Client: The target is DNA/RNA-binding protein Alba: MAEKETKQTLPRGVILVGKKPVMSYAMVALMQLRELGEITIKARGKAISVAVDVAQILAKRFLSGEVEIKDITIGTQTVGDPPRNVSTIEIKLAMKK

The starting minibinder is: PSEKELFRATLRLYRRRLKILLEVFNKRLPGKRHRYKAYLARVMEKAGKSASASEVIEFIRRLEEEEKDEDMREFLEMLRVLFENIREEVANQ

This is the structural model for those sequences.
């Protein structure tokens, strides 16, 4: 039963996109963005397209006119054994003042 | 604790999220506020009579199938996603 605490080590306001449906991440991102005023959506590899979708859903659908995409950073992370390079993205969103 | 008890406890923790979701949709389309509120009331009535998030999810899916208005379907989808998150949280207990 141990996996109930699925790694709650992420700082608040950081959403790591994995394999769940896009709207599941959009819901979490919406709640944290409204609570905190800003968030960072992180993803790597195949999840990058989902992270972009989440950002666009917030900026264009749910919070249209109220949210700004502040920064987009791309990079590379070495993962696995044997090690492999995987593309990464970080998207910062903030509520407009 | 039983699945019903875990569902009820978890749902209680999600009431603020439900309020935020309603506020978001009310702000975007104020002319439809009575419809969003009505759907939320129907979903919460069902949740109060349900032993699990799955029962509520199935109920919401049926509402989505019948609803033609794109804005209402979007709200119902987000309500369903919220209960899917509740189900996952209960399953991880």
């Amino acid at each position: 039963m141990a996996e109930k605490e699925t790694k709650q080590t992420l700082p608040r306001g950081v959403i790591l996109v994995g394999k769940k449906p896009v709207m599941s991440y959009a819901m979490v991102a919406l709640m944290q963005l409204r609570e905190l005023g800003e968030i960072t959506i992180k993803a790597r590899g195949k999840a990058i397209s989902v992270a972009v979708d989440v950002a666009q859903i917030l900026a264009k659908r749910f919070l249209s006119g109220e949210v700004e995409i502040k920064d987009i950073t791309i990079g590379t992370q070495t993962v696995g054994d044997p090690p492999r390079n995987v593309s990464t993205i970080e998207i910062k969103l903030a509520m407009k003042k | 604790p039983s699945e019903k008890e875990l569902f009820r406890a978890t749902l209680r923790l999600y009431r603020r999220r439900l309020k935020i979701l309603l506020e978001v949709f009310n702000k975007r389309l104020p002319g439809k506020r009575h419809r969003y509120k009505a759907y939320l009331a129907r979903v919460m009535e069902k949740a109060g009579k349900s032993a699990s998030a799955s029962e509520v999810i199935e109920f919401i899916r049926r509402l989505e199938e019948e609803e033609k208005d794109e804005d209402m379907r979007e709200f119902l989808e987000m309500l369903r996603v919220l209960f899917e998150n509740i189900r996952e949280e209960v399953a991880n207990q």

Consultant: All structures and binding effects here are computed estimates, untested by experiment.

Client: Quick sanity check on binder mutations M78H and N92D: gain, loss, or wash?

Consultant: A large predicted loss, so the starting design remains the parent. On helix 4, Met78 packs against target Met27 and Phe62, and Asn92 against target Lys4. The variant has no reliable docked position. Polar histidine may suit that greasy patch poorly, but either mutation could be responsible.

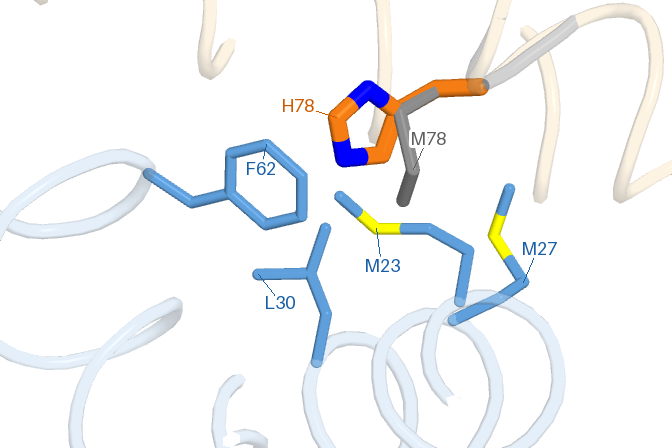
M78H overlaid on the parent's pose, with the old side chain gray, the new orange, and target Met23, Met27, Leu30 and Phe62 blue. Dashes in these pictures mark polar contacts in a single prediction; the text counts only contacts that most of the models share.

Client: Explain what R28Q with M78F does to binding.

Consultant: It severely impairs predicted binding, leaving the binder's placement uncertain. Arg28, on helix 1, hydrogen-bonds to the backbone of target Arg61 and lies against that residue and Phe62. Glutamine may fall short, while a rigid ring may fit worse than flexible Met78.

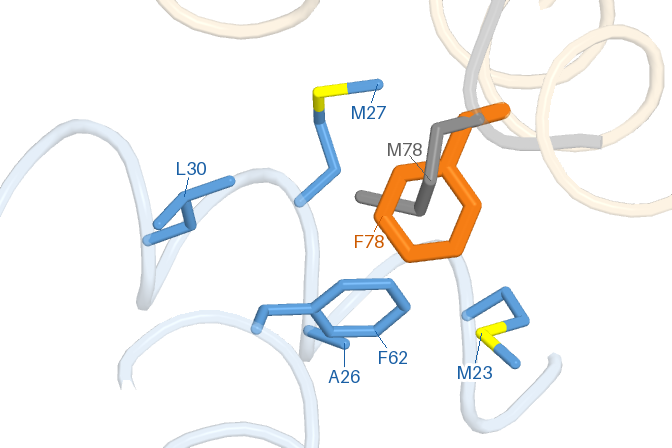
M78F beside target Met23, Ala26, Met27, Leu30 and Phe62.

Client: Does the K27D variant gain or lose affinity compared with the parent?

Consultant: It loses predicted affinity. Lys27, on helix 1, forms a salt bridge with target Glu66. Aspartate keeps no lasting contact, as expected of a shorter side chain sharing glutamate's charge.

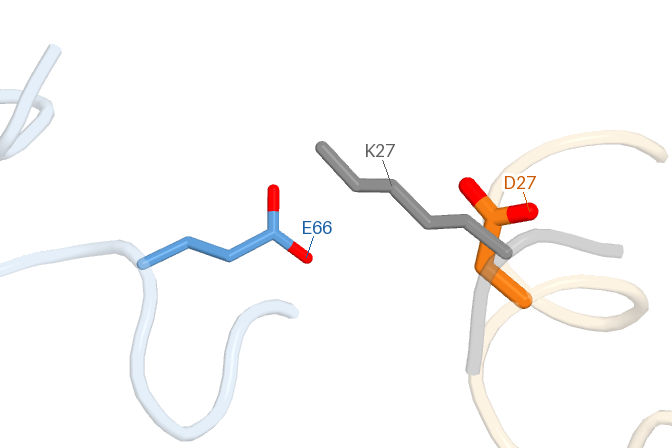
K27D near target Glu66.

Client: Which direction does affinity move with E77Q and V81D?

Consultant: Sharply downward in the prediction, with no dependable binding arrangement. On helix 4, Glu77 only grazes target Met23, whereas Val81 rests on target Met23 and Met27. Burying a charge against those methionines is the likelier problem, though the mutations aren't separated.

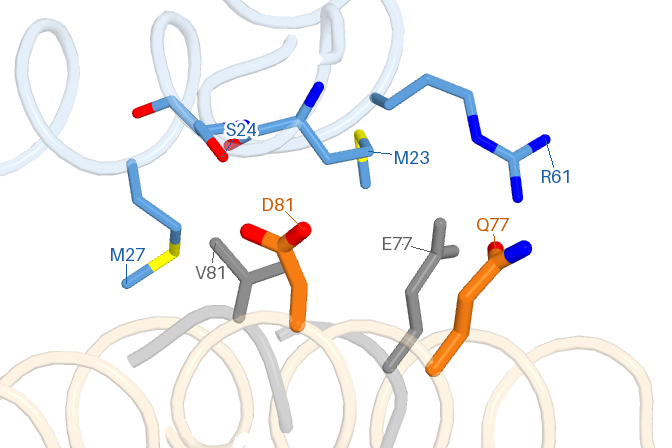
V81D and E77Q with target Met23, Ser24, Met27 and Arg61.

Client: Classify binding with E77F as increased, decreased, or unchanged.

Consultant: Decreased, as modeled. Phenylalanine packs against target Met23, which glutamate hardly reaches, but binder Glu74 loses contact with target Phe62. An added hydrophobic contact may not repay disturbing a neighbor.

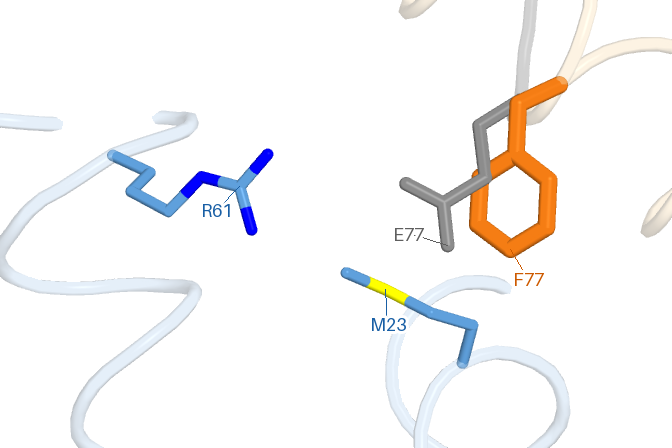
E77F beside target Met23 and Arg61.

Client: Quick check on R28Y: gain, loss, or wash?

Consultant: A predicted gain, and this variant becomes the parent. Tyrosine preserves packing against target Arg61 and Phe62, and its own hydrogen bond to Arg61 replaces arginine's bond to that residue's backbone. Binder Glu74 and Met78 also gain target Met23, and binder Val81 gains target Ser24. The ring may help seat both helices while removing a positive charge beside the target's arginine.

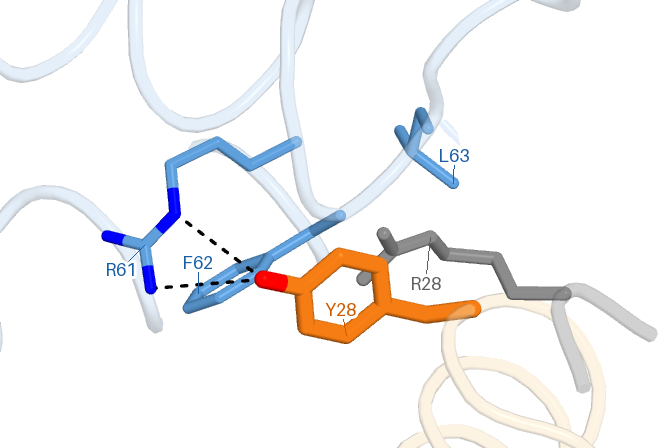
R28Y with target Arg61, Phe62 and Leu63.

Client: Explain what A38V with E89L does to binding.

Consultant: It leaves predicted binding about the same, so neither is kept. Binder positions 38, on helix 2, and 89, on helix 4, lack persistent target contacts before and after, so the added hydrophobic bulk apparently finds no partner.

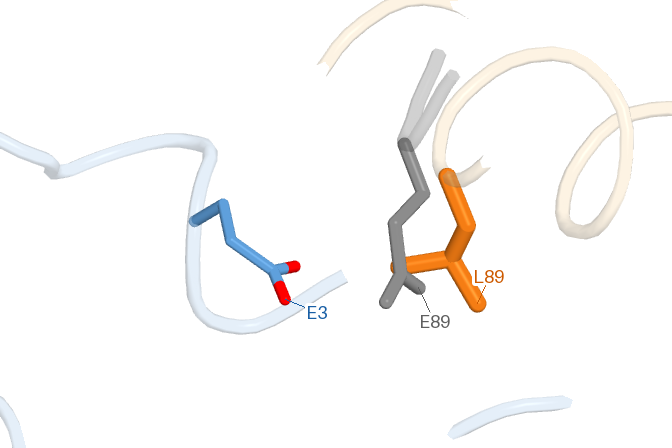
E89L with target Glu3.

Client: Does the variant with K4E and N85M gain or lose affinity?

Consultant: It gains predicted affinity, and both mutations carry forward. On helix 4, Asn85 merely brushes target Met27, while Met85 packs against it, plausibly extending the hydrophobic interface. Binder Lys27 loses its packing against target Glu66. Position 4, on helix 1, has no regular target contact either way, but K4E could still contribute.

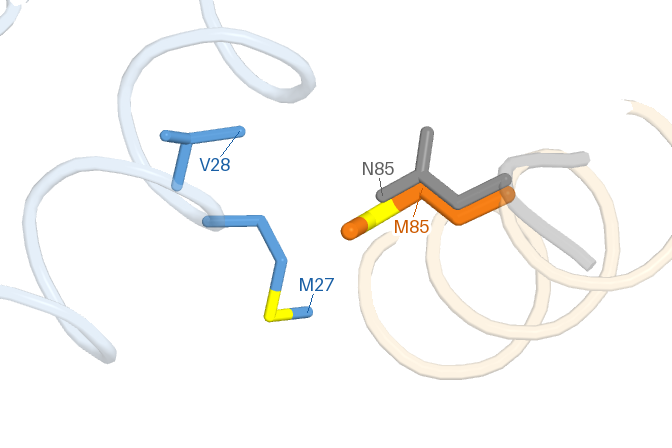
N85M beside target Met27 and Val28.

Client: Which way does affinity move with Y36Q and K37N?

Consultant: Upward in the prediction, making this the new parent. Neither helix 2 position engages the target before or after. Binder Lys27 regains its packing against target Glu66, and binder Val81 loses target Ser24, but these shifts don't clearly explain the improvement.

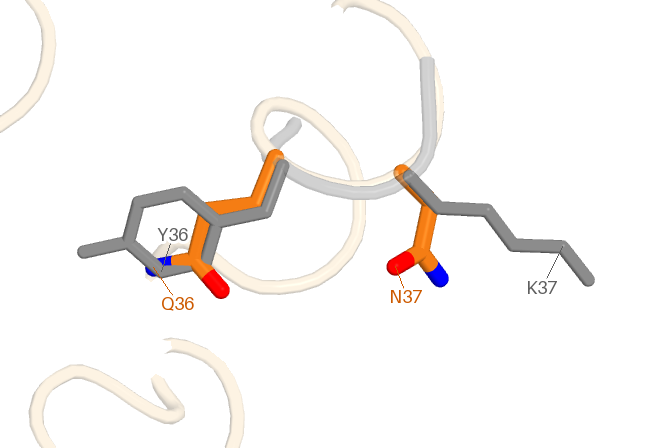
Y36Q and K37N, with no target residue close enough to draw.

Client: Classify the effect of I20Y with M78W on binding.

Consultant: Predicted binding decreases. On helix 1, Tyr20 keeps isoleucine's contacts with target Met31 and Arg34 and adds Leu30. Binder Trp78 keeps target Met23, Met27 and Phe62 and adds Ala26. However, binder Val24 loses target Leu63, and binder Glu74 stops packing against target Met23 and Phe62. The larger rings may prop their neighbors away.

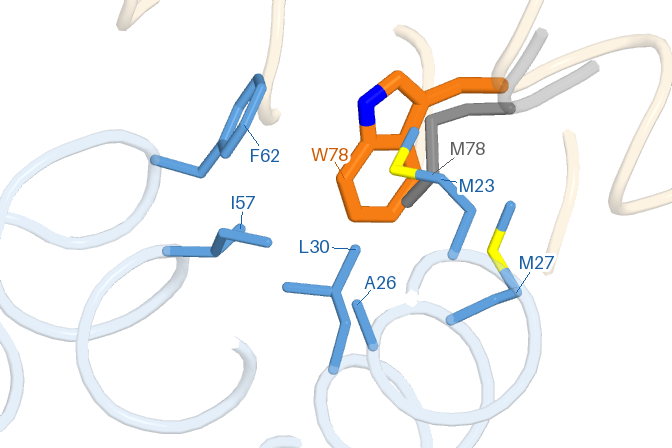
M78W among target Met23, Ala26, Met27, Leu30, Ile57 and Phe62.

Client: V24L with M78I: gain, loss, or wash?

Consultant: A large predicted loss, with no convincing bound arrangement. Val24, on helix 1, nestles against target Leu30, Phe62 and Leu63, while binder Met78 spans target Met23, Met27 and Phe62. Both replacements remain hydrophobic, which suggests shape matters: leucine adds bulk, and isoleucine branches near the backbone.

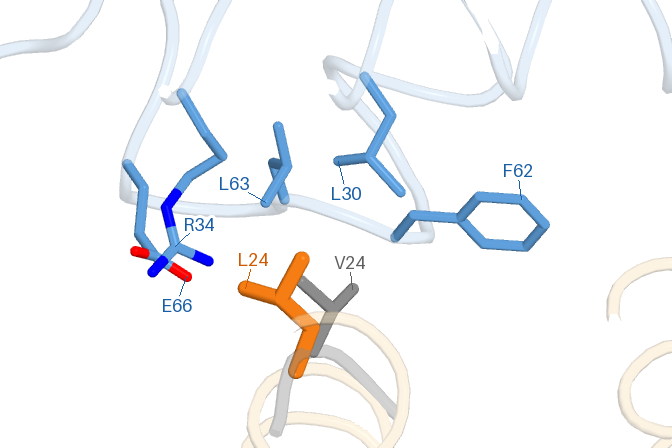
V24L overlaid on the parent's pose, with target Leu30, Arg34, Phe62, Leu63 and Glu66.

Client: Explain what L82R does to binding.

Consultant: It greatly impairs modeled binding. Leu82, on helix 4, sits against target Met27, and with arginine the binder finds no trustworthy position. A long, charged side chain probably can't be accommodated on this nonpolar surface.

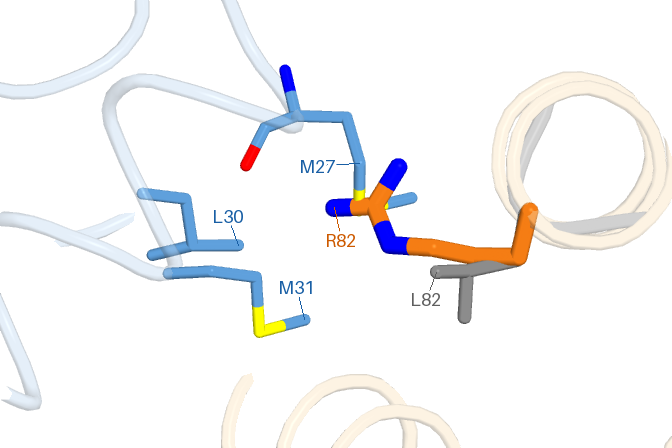
L82R overlaid on the parent's pose, with target Met27, Leu30 and Met31.

Client: Does the variant with Y14W and Y28R gain or lose affinity?

Consultant: It loses a great deal of predicted affinity. Binder Arg28 recovers its hydrogen bond to the backbone of target Arg61 and still packs against Arg61 and Phe62, but binder Glu74 loses target Met23. That fits the earlier preference for tyrosine, although Y14W on helix 1 may also cost something, despite neither side chain there holding a target contact.

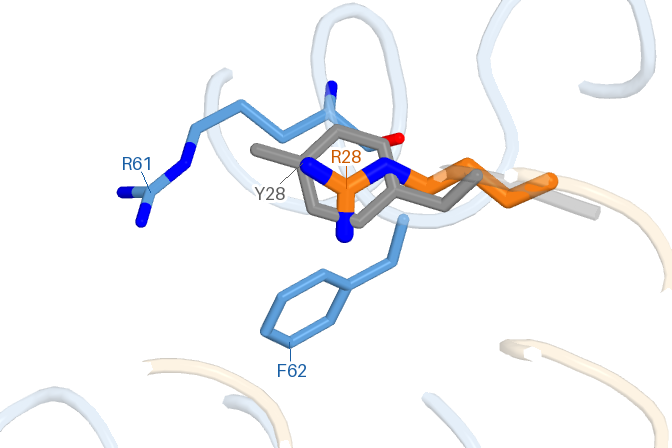
Y28R beside target Arg61 and Phe62.

Client: Which direction does affinity move with V24I and E77D?

Consultant: Steeply downward, as computed. Binder Ile24 keeps target Leu30 and Phe62 but loses Leu63. In this parent, Glu77 packs against target Met23, which the shorter aspartate scarcely reaches. Binder Val81 regains target Ser24, apparently without compensating. Either mutation could drive the loss.

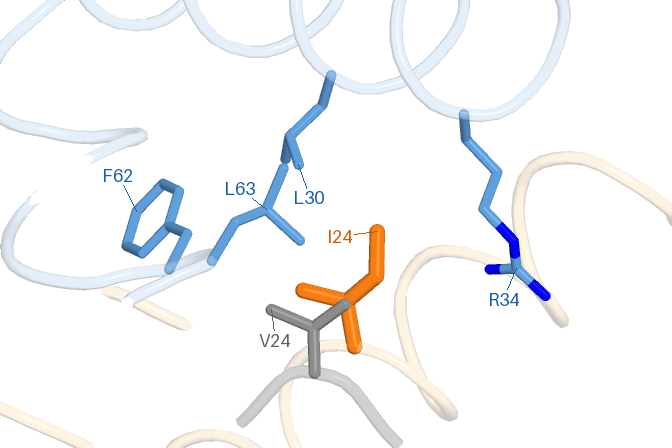
V24I among target Leu30, Arg34, Phe62 and Leu63.

Client: Classify binding with R17V as increased, decreased, or unchanged.

Consultant: Decreased, by prediction. Both side chains at this helix 1 position touch target Met31, so the contacts don't explain it. Arginine's longer reach or greater helix propensity may matter.

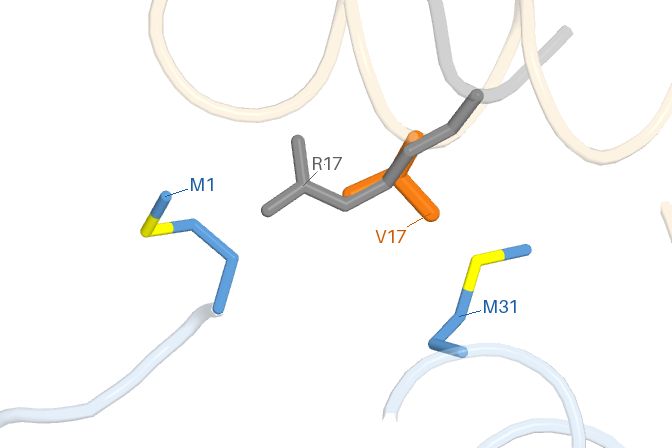
R17V with target Met1 and Met31.

Client: Quick sanity check on K27L with V81L: gain, loss, or wash?

Consultant: A large predicted loss, with the docking unresolved. Leucine can't reproduce binder Lys27's salt bridge to target Glu66, and at binder position 81 it may crowd target Met23 and Met27, where valine fits. Their shares of the loss are unknown.

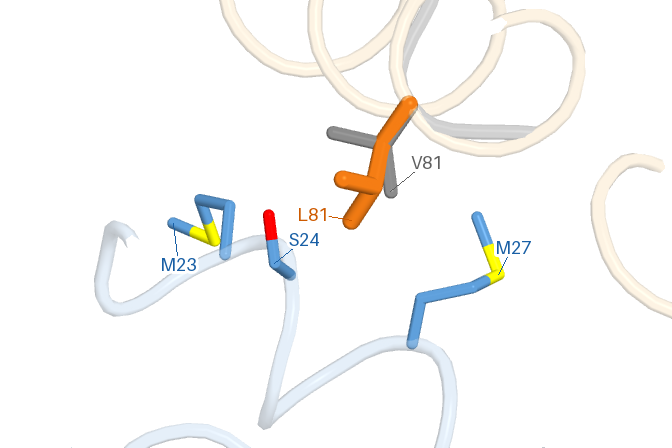
V81L overlaid on the parent's pose, with target Met23, Ser24 and Met27.

Client: Which design comes out best overall?

Consultant: The one carrying K4E, R28Y, Y36Q, K37N and N85M. It is predicted to bind far better than the start, with a confidently modeled interface.

Its sequence is: PSEEELFRATLRLYRRRLKILLEVFNKYLPGKRHRQNAYLARVMEKAGKSASASEVIEFIRRLEEEEKDEDMREFLEMLRVLFEMIREEVANQ

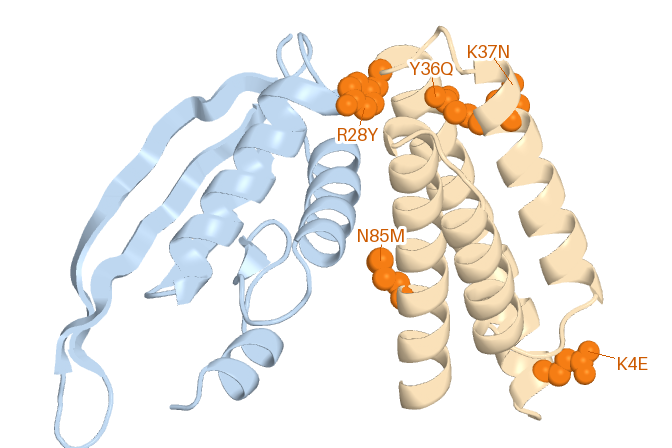
The final complex, with the target pale blue, the binder pale orange and side chains that differ from the start as orange spheres.

Client: What does this target want from a binder?

Consultant: The predictions favor a closely fitted hydrophobic center on helices 1 and 4. Binder Leu21, Met78, Val81, Leu82 and Met85 gather around target Met27. Binder Val24, Phe25 and Met78 cover target Phe62, while binder Arg17 and Ile20 meet target Met31. At binder position 28, they favor tyrosine, which offers target Arg61 both a ring and a hydrogen bond.

Around that center, they favor complementary charges: binder Glu23, Lys27, Glu74 and Glu88 pair with target Arg34, Glu66, Arg61 and Lys20, respectively.

Single mutations argue against arginine at binder position 82, aspartate at 27, phenylalanine at 77 and valine at 17. Paired mutations suggest, less conclusively, keeping flexible methionine at 78 and compact valine at 24 and 81. Extra bulk can add contacts and still lower predicted affinity.